Tuning a minibinder against a VapC45 PIN-like domain

The target is a VapC45 PIN-like domain-containing protein from Hyphomicrobiales: MILIGDEHLSPKIIRAVCEVALRKGWRLDKVTGSDLCSREDEDWIEAFAGAGGNAILSADRAMLRRPTLMKKISDLKLIGIYLPSEWAEARRQYQAAHILYWWPKIEQTIETSAPGSAWIVPKGFNSGELRLYIDKQMPAPTKAAVK

The starting design is a 94-residue minibinder: GAEEEERRERRRERRREMLQRFITLLANILAVSEKNRDSPGNPVTEELVEKAFKLFVRFVSRYLDPDDDDADFDEEDEEDLEELEELLEELRER

This is the structural model for those sequences.
């Protein structure tokens, strides 16, 4: 599995995940400090998918309110993992703790979910699961396939 | 020299292992807490979860600051982690 963290995630957090929690054989890249930096979201996401990327990790809650972008992510068969609002703007050490705690469940979700699905990491520290995000602003994809 | 670089790498490995061990411990504590949630008024379980979370944030904070020579986990940190592990084992055996 090849993952990428968006510009809203500190490179120090991404490095900590790579060093401590990331499963062997998996990659977690970062947009910050890469050749994808300074591109619009549509462009770097498309480039990432074209390079064989499988999933995105984002602290940018505004992505969930952009239906055209969310459709592109889904159409590219990317799995989206999004931080809850409570943690997306948290101080670095708290955001890192939240991500590191949930990281095994994030990996499990990526392994077992349908490509193109979007998931929200729980806000609490509990033994729950990631929550499937349903875009209330767009019709279900199966309705589009029926017409 | 080479000896000092080997000591630094061993410290980094130990730091990674301590944090990995803690992530596993925290998941186990929360699983016990959920098993016991139908037993209201179990303050030991709630106290254990709160203590574990505060300690976890401290460990993560130290890990994120690798440029500080004092960022290594000390004997007190290891003892705190071992205490949590012992408490969890006692709760599981009941």
């Amino acid at each position: 599995m090849i993952l990428i963290g968006d510009e809203h995630l500190s490179p120090k957090i991404i490095r900590a995940v790579c060093e401590v929690a990331l499963r062997k054989g998996w990659r977690l890249d970062k947009v910050t400090g890469s050749d994808l930096c300074s591109r619009e979201d549509e462009d770097w996401i498309e480039a990432f998918a074209g390079a064989g990327g499988n999933a995105i990790l984002s602290a940018d809650r505004a992505m969930l309110r952009r239906p055209t972008l969310m459709k592109k992510i889904s159409d590219l068969k990317l799995i989206g993992i999004y931080l809850p609002s409570e943690w997306a703007e948290a101080r670095r050490q708290y955001q890192a703790a939240h991500i590191l705690y949930w990281w095994p469940k994030i990996e499990q979700t990526i392994e077992t979910s349908a490509p193109g699905s979007a998931w929200i990491v729980p806000k609490g520290f509990n033994s729950g699961e990631l929550r499937l995000y349903i875009d209330k602003q767009m019709p279900a994809p199966t309705k589009a396939a029926v017409k | 020299g080479a000896e000092e670089e080997e000591r630094r790498e061993r410290r980094r490995e130990r730091r990674r292992e301590m944090l990995q061990r803690f992530i596993t411990l925290l998941a186990n504590i929360l699983a016990v807490s959920e098993k016991n949630r139908d037993s209201p008024g179990n303050p030991v379980t709630e106290e254990l979860v709160e203590k574990a979370f505060k300690l976890f944030v401290r460990f993560v904070s130290r890990y994120l600051d690798p440029d500080d020579d004092d960022a290594d986990f000390d004997e007190e940190d290891e003892e705190d982690l071992e205490e949590l592990e012992e408490l969890l084992e006692e709760l599981r055996e009941r």

The site is mostly helical. Target V20, Y94, A96, A97, L100 and Y101, with F125 in a loop, offer a largely nonpolar surface, accompanied by polar K12, E19, R92, Q93 and S127. The binder meets it with its first two helices.

All structures and binding effects here are predictions from computer-built interfaces, not measurements. Each mutant is made from, and compared with, the best design so far, called the working design. Replacements are always in the binder.

1. How does E46R stack up against the starting design on predicted binding? Result: Far ahead of it. Neither glutamate nor arginine at this helix 2 position keeps a lasting hold on the target, so the charge reversal presumably acts indirectly. The binder shifts, and its R15 gains a salt bridge and hydrogen bond with target E19, while its R16 leaves that residue. E46R is carried forward.

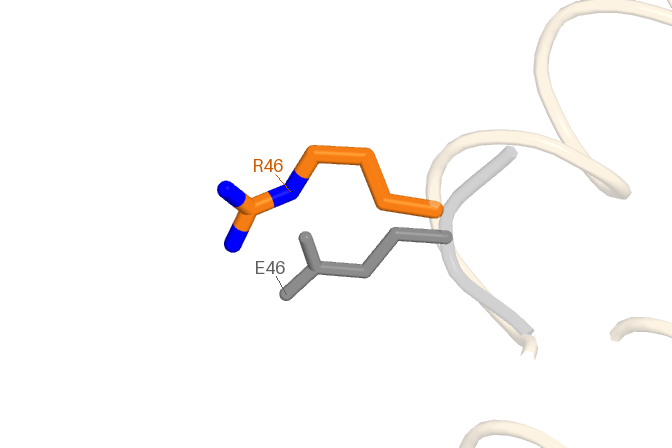
E46R, with no target residue near enough to draw; close-ups show the old side chain in gray, the new in orange and target residues in blue. Here and below, any dashes link polar atoms that lie close in one sampled model; the text goes by what most predictions agree on, which may be fewer bonds.

2. In which direction does Q20R push predicted binding? Result: Nowhere; it stays about level. The helix 1 glutamine only grazes target P104, whereas arginine rests on target V20 and hydrogen-bonds to the E19 backbone. The pose moves and binder R15 loses those same partners, so the exchange may cancel out. The working design keeps Q20.

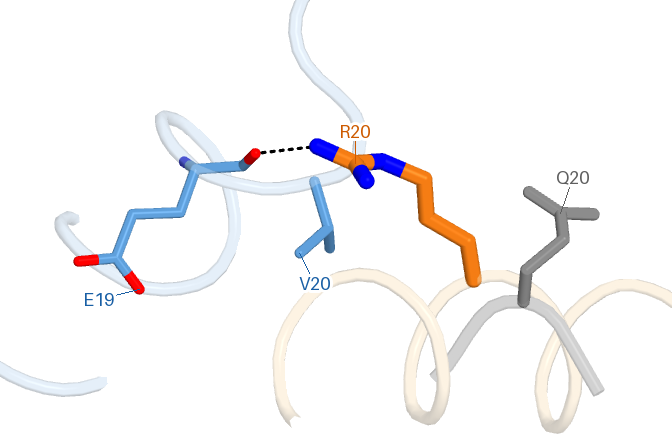
Q20R beside target E19 and V20.

3. Is the I23L mutant expected to bind less or more avidly than the working design? Result: Much less avidly. Both isomers reach from helix 1 to target Y101 and P104, so local contacts do not explain the drop. Different branching may disturb the neighbors: binder R15 and R16 lose hydrogen bonds to the target backbone at E19 and V20, though R16 finds another at target L22.

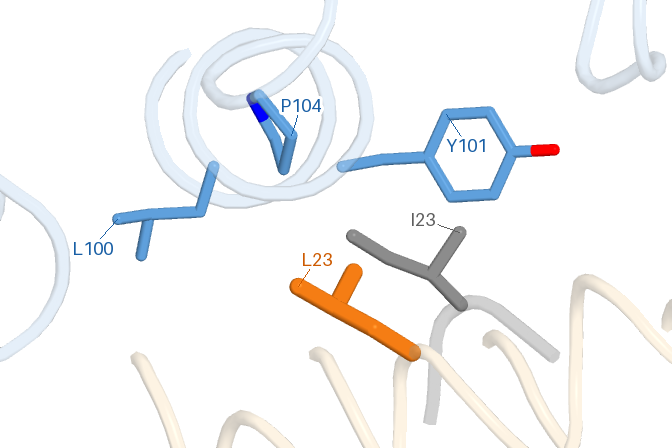
I23L with target L100, Y101 and P104.

4. If we introduce D68T, does predicted binding go down? Result: Yes, it drops sharply. This removes a negative charge from a loop position that makes no stable target contact in either form. Binder R15 lets go of target E19 and V20 while other packing appears, but the cause of so large a loss is unclear.

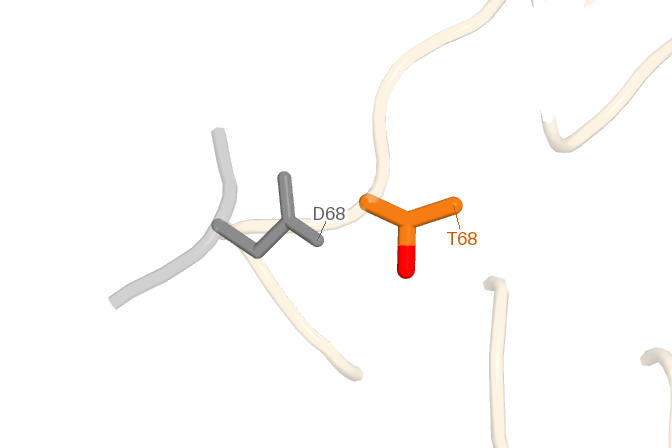
D68T, with no target residue close enough to show.

5. How does V57A compare with the working design on modelled binding? Result: Far behind it. The helix 2 valine sits against target Q93 and Y94. Alanine probably leaves that surface poorly covered, although the mutant cannot be placed reliably enough to tell.

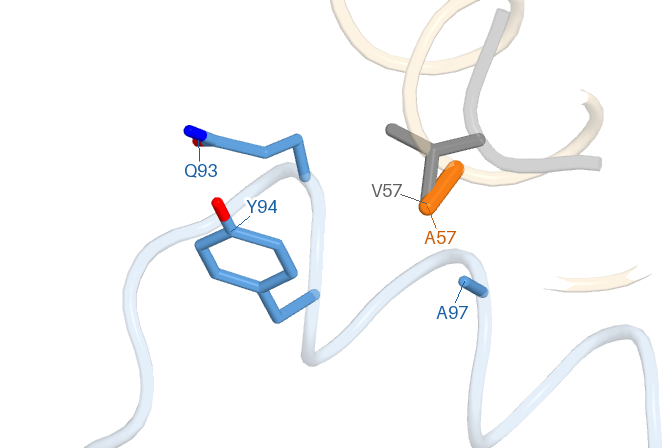
V57A with target Q93, Y94 and A97.

6. Which way does R8E/R16M move predicted binding? Result: Steeply downward. In helix 1, R8 has no regular partner, but R16 forms a salt bridge with target E107 and hydrogen bonds with the target backbone at V20 and A21. Neutral methionine cannot keep the salt bridge, a plausible cost. However, the mutant's pose is uncertain and neither replacement is tested alone.

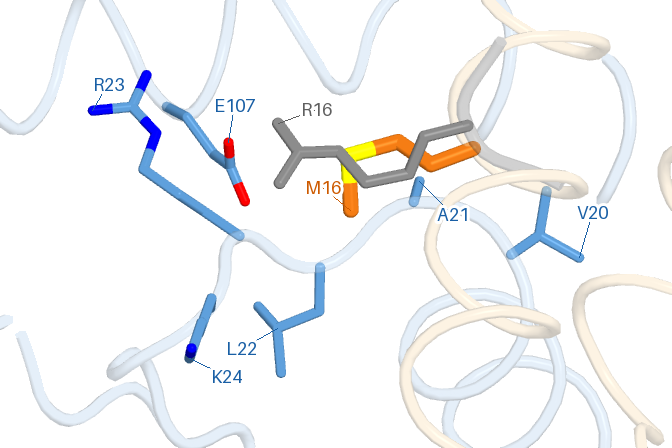
R16M with target V20, A21, R23 and E107 among the residues drawn.

7. Is S61E predicted to bind less or more avidly? Result: Far less avidly. The small helix 2 serine just brushes target Q93, and glutamate makes fuller contact with it. Meanwhile, binder R15 loses target E19 and V20. A longer, charged side chain may be hard to accommodate here despite touching more surface.

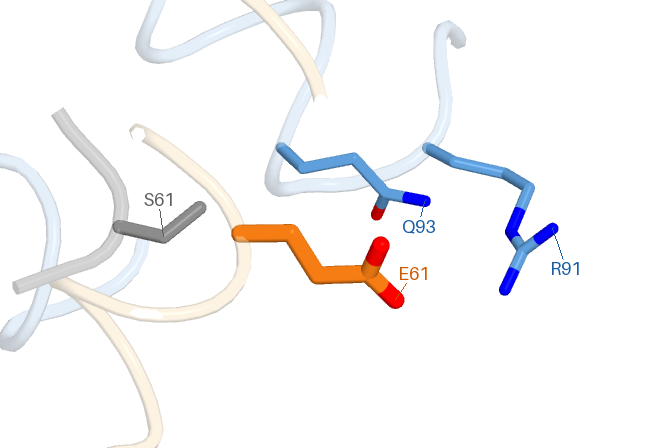
S61E near target R91 and Q93.

8. Does computed binding fall with R15M? Result: Yes, it drops. The helix 1 arginine pairs with target E19 and leans on target V20, while methionine finds no lasting partner. Losing the salt bridge may contribute. Mutant 2 loses it without penalty, perhaps because its R20 supplies a substitute contact with target E19.

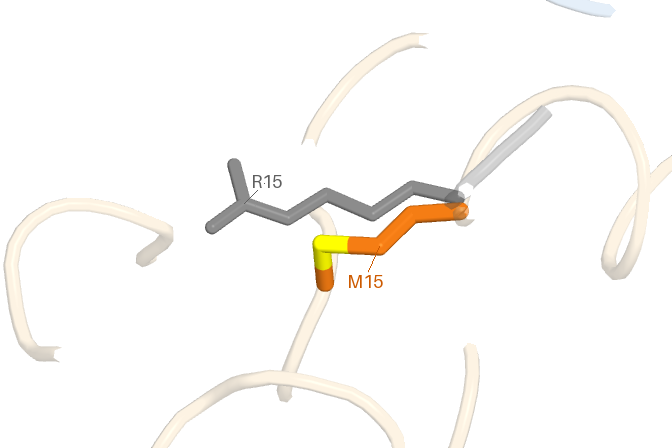
R15M, with no target residue within drawing range.

9. Where does F56M stand against the working design on predicted binding? Result: Far behind it. The helix 2 phenylalanine lies against target A97 and Y101, and with methionine no dependable pose emerges. A flexible chain is probably a poor substitute for the broad, rigid ring, even though both are hydrophobic.

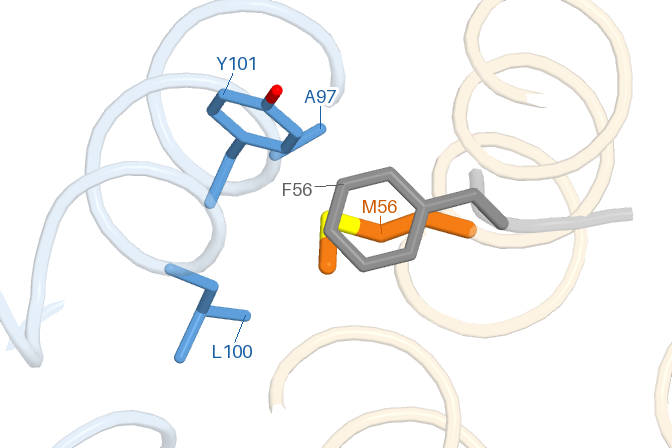
F56M with target A97, L100 and Y101.

10. In which direction does F53L/V60I push modelled binding? Result: Strongly downward. Both replacements are in helix 2. Leucine at 53 still meets target F125, while isoleucine at 60 keeps target A97 and L100 but loses A96. The missing ring or the added bulk could be responsible; this pair cannot separate them.

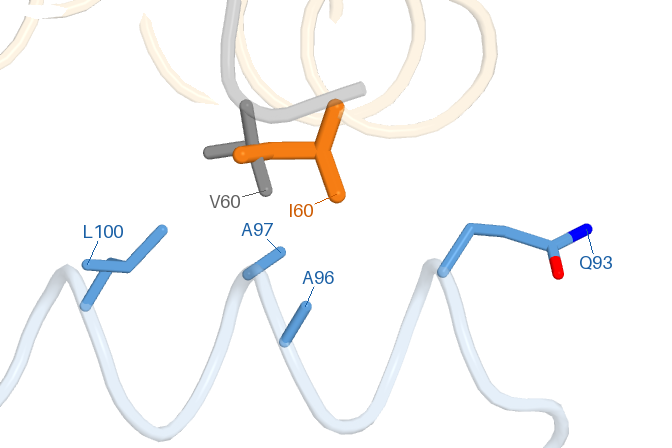
V60I from the double mutant, with target Q93, A96, A97 and L100.

11. Should we expect I23L/L64G to bind less or more avidly? Result: Much less avidly, by prediction. Binder I23 touches target Y101 and P104, and L64 in helix 2 nestles among target K12, I13, R92, Q93 and A96. Glycine removes that side chain and tends to loosen helices, and the mutant has no trustworthy pose. Since I23L is already costly alone, the share due to L64G is unknown.

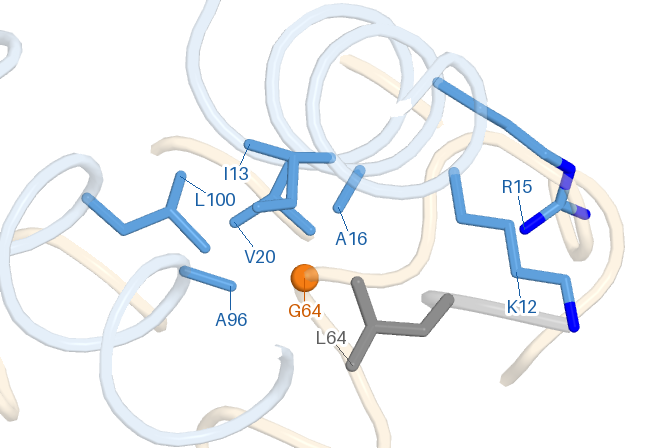
L64G with nearby target residues including K12, I13 and A96.

12. If we introduce V60I alone, does predicted binding go down? Result: Yes, by a lot. Valine fits against target A96, A97 and L100, whereas the isoleucine mutant cannot be positioned with confidence. The fit may be too snug for even one more carbon, which could also account for mutant 10.

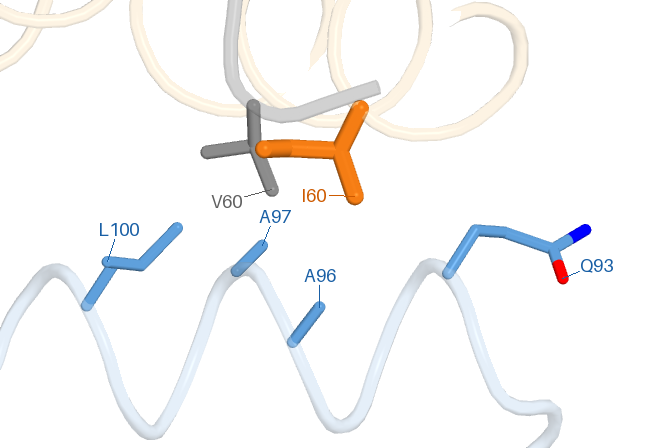
V60I alone, with target Q93, A96, A97 and L100.

13. How does E9S/D69F stack up on computed binding? Result: Far behind the working design. Binder E9 in helix 1 touches target K24, and loop residue D69 forms a salt bridge with target R15, despite lying near the like-charged target E19. Phenylalanine cannot make that bridge, but an unresolved pose and two simultaneous replacements leave the cause open.

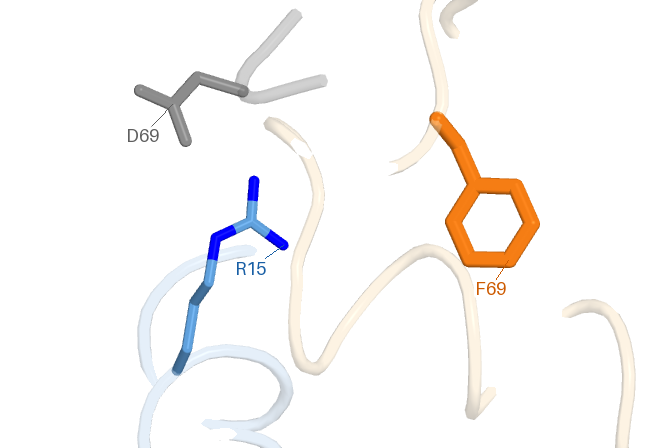
D69F beside target R15.

14. Which way does L30V push predicted binding? Result: Upward. The helix 1 leucine contacts target F125, while the shorter valine also meets target Y101 and N126. The binder shifts, with R16 and Q20 taking over from R15 at target E19 and V20. Less bulk may let the helix settle better against the target loop. L30V joins the working design.

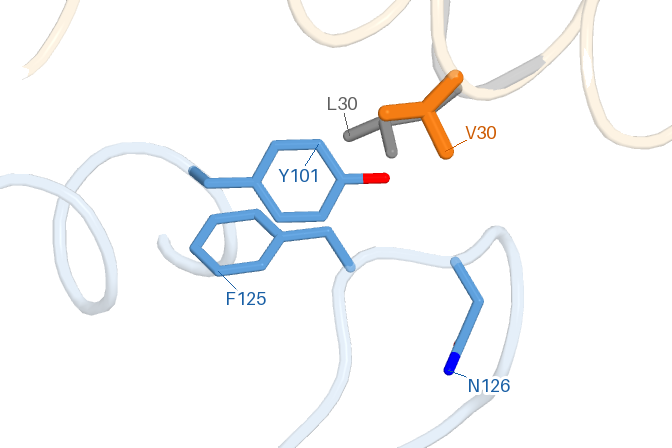
L30V with target Y101, F125 and N126.

15. Is Q20R/L26F predicted to bind less or more avidly than the working design? Result: More avidly. In helix 1, arginine at 20 stays against target V20 but moves the hydrogen bond from that residue's backbone to E19's. Phenylalanine at 26 keeps leucine's contact with target Y101 and adds F125, and binder A27 now meets Y101 too. Q20R was neutral earlier, hinting that aromatic packing helps, but the background has changed and L26F is never tested alone. Both are kept.

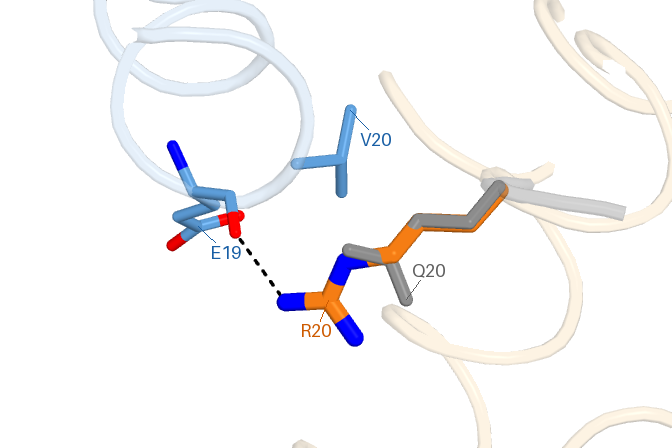
Q20R from the double mutant, with target E19 and V20.

The best design overall is Q20R/L26F/L30V/E46R, predicted to bind far better than the start: GAEEEERRERRRERRREMLRRFITLFANIVAVSEKNRDSPGNPVTRELVEKAFKLFVRFVSRYLDPDDDDADFDEEDEEDLEELEELLEELRER

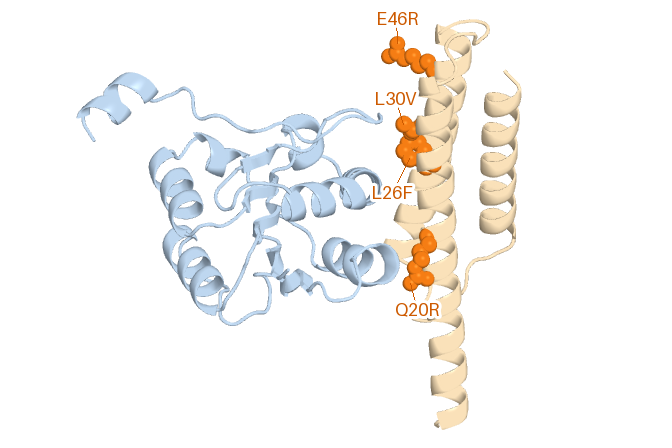
The final complex, with the target pale blue, the binder pale orange and side chains that differ from the start as orange spheres.

What does this target want? The predictions favor two helices with closely fitted hydrophobic side chains. On binder helix 1, aromatic F26, small A27 and compact V30 cover the patch around target Y101 and F125, while L19 and I23 meet target L100. On helix 2, F53 lies against target W87, Y94 and F125, and binder F56, V57 and V60 cover target Q93, Y94 and A97.

Polar contacts complete the favored interface. Binder R20 and Y63 hydrogen-bond to target E19, and binder E34 to target S127. Binder D65 forms salt bridges with target K12 and R92, which binder L64 also touches. Positions 34, 63 and 65 are never varied, so their importance is inferred from the structure. Arginine is also favored over glutamate at binder position 46, without a direct contact to explain it.

The predictions argue against shrinking binder V57, enlarging V60, replacing the F56 ring with methionine, or placing leucine at 23 or glutamate at 61. R15M and D68T also fare worse where tested. Above all, similar hydrophobic residues are not interchangeable here: the models favor isoleucine at 23 but valine at 30 and 60.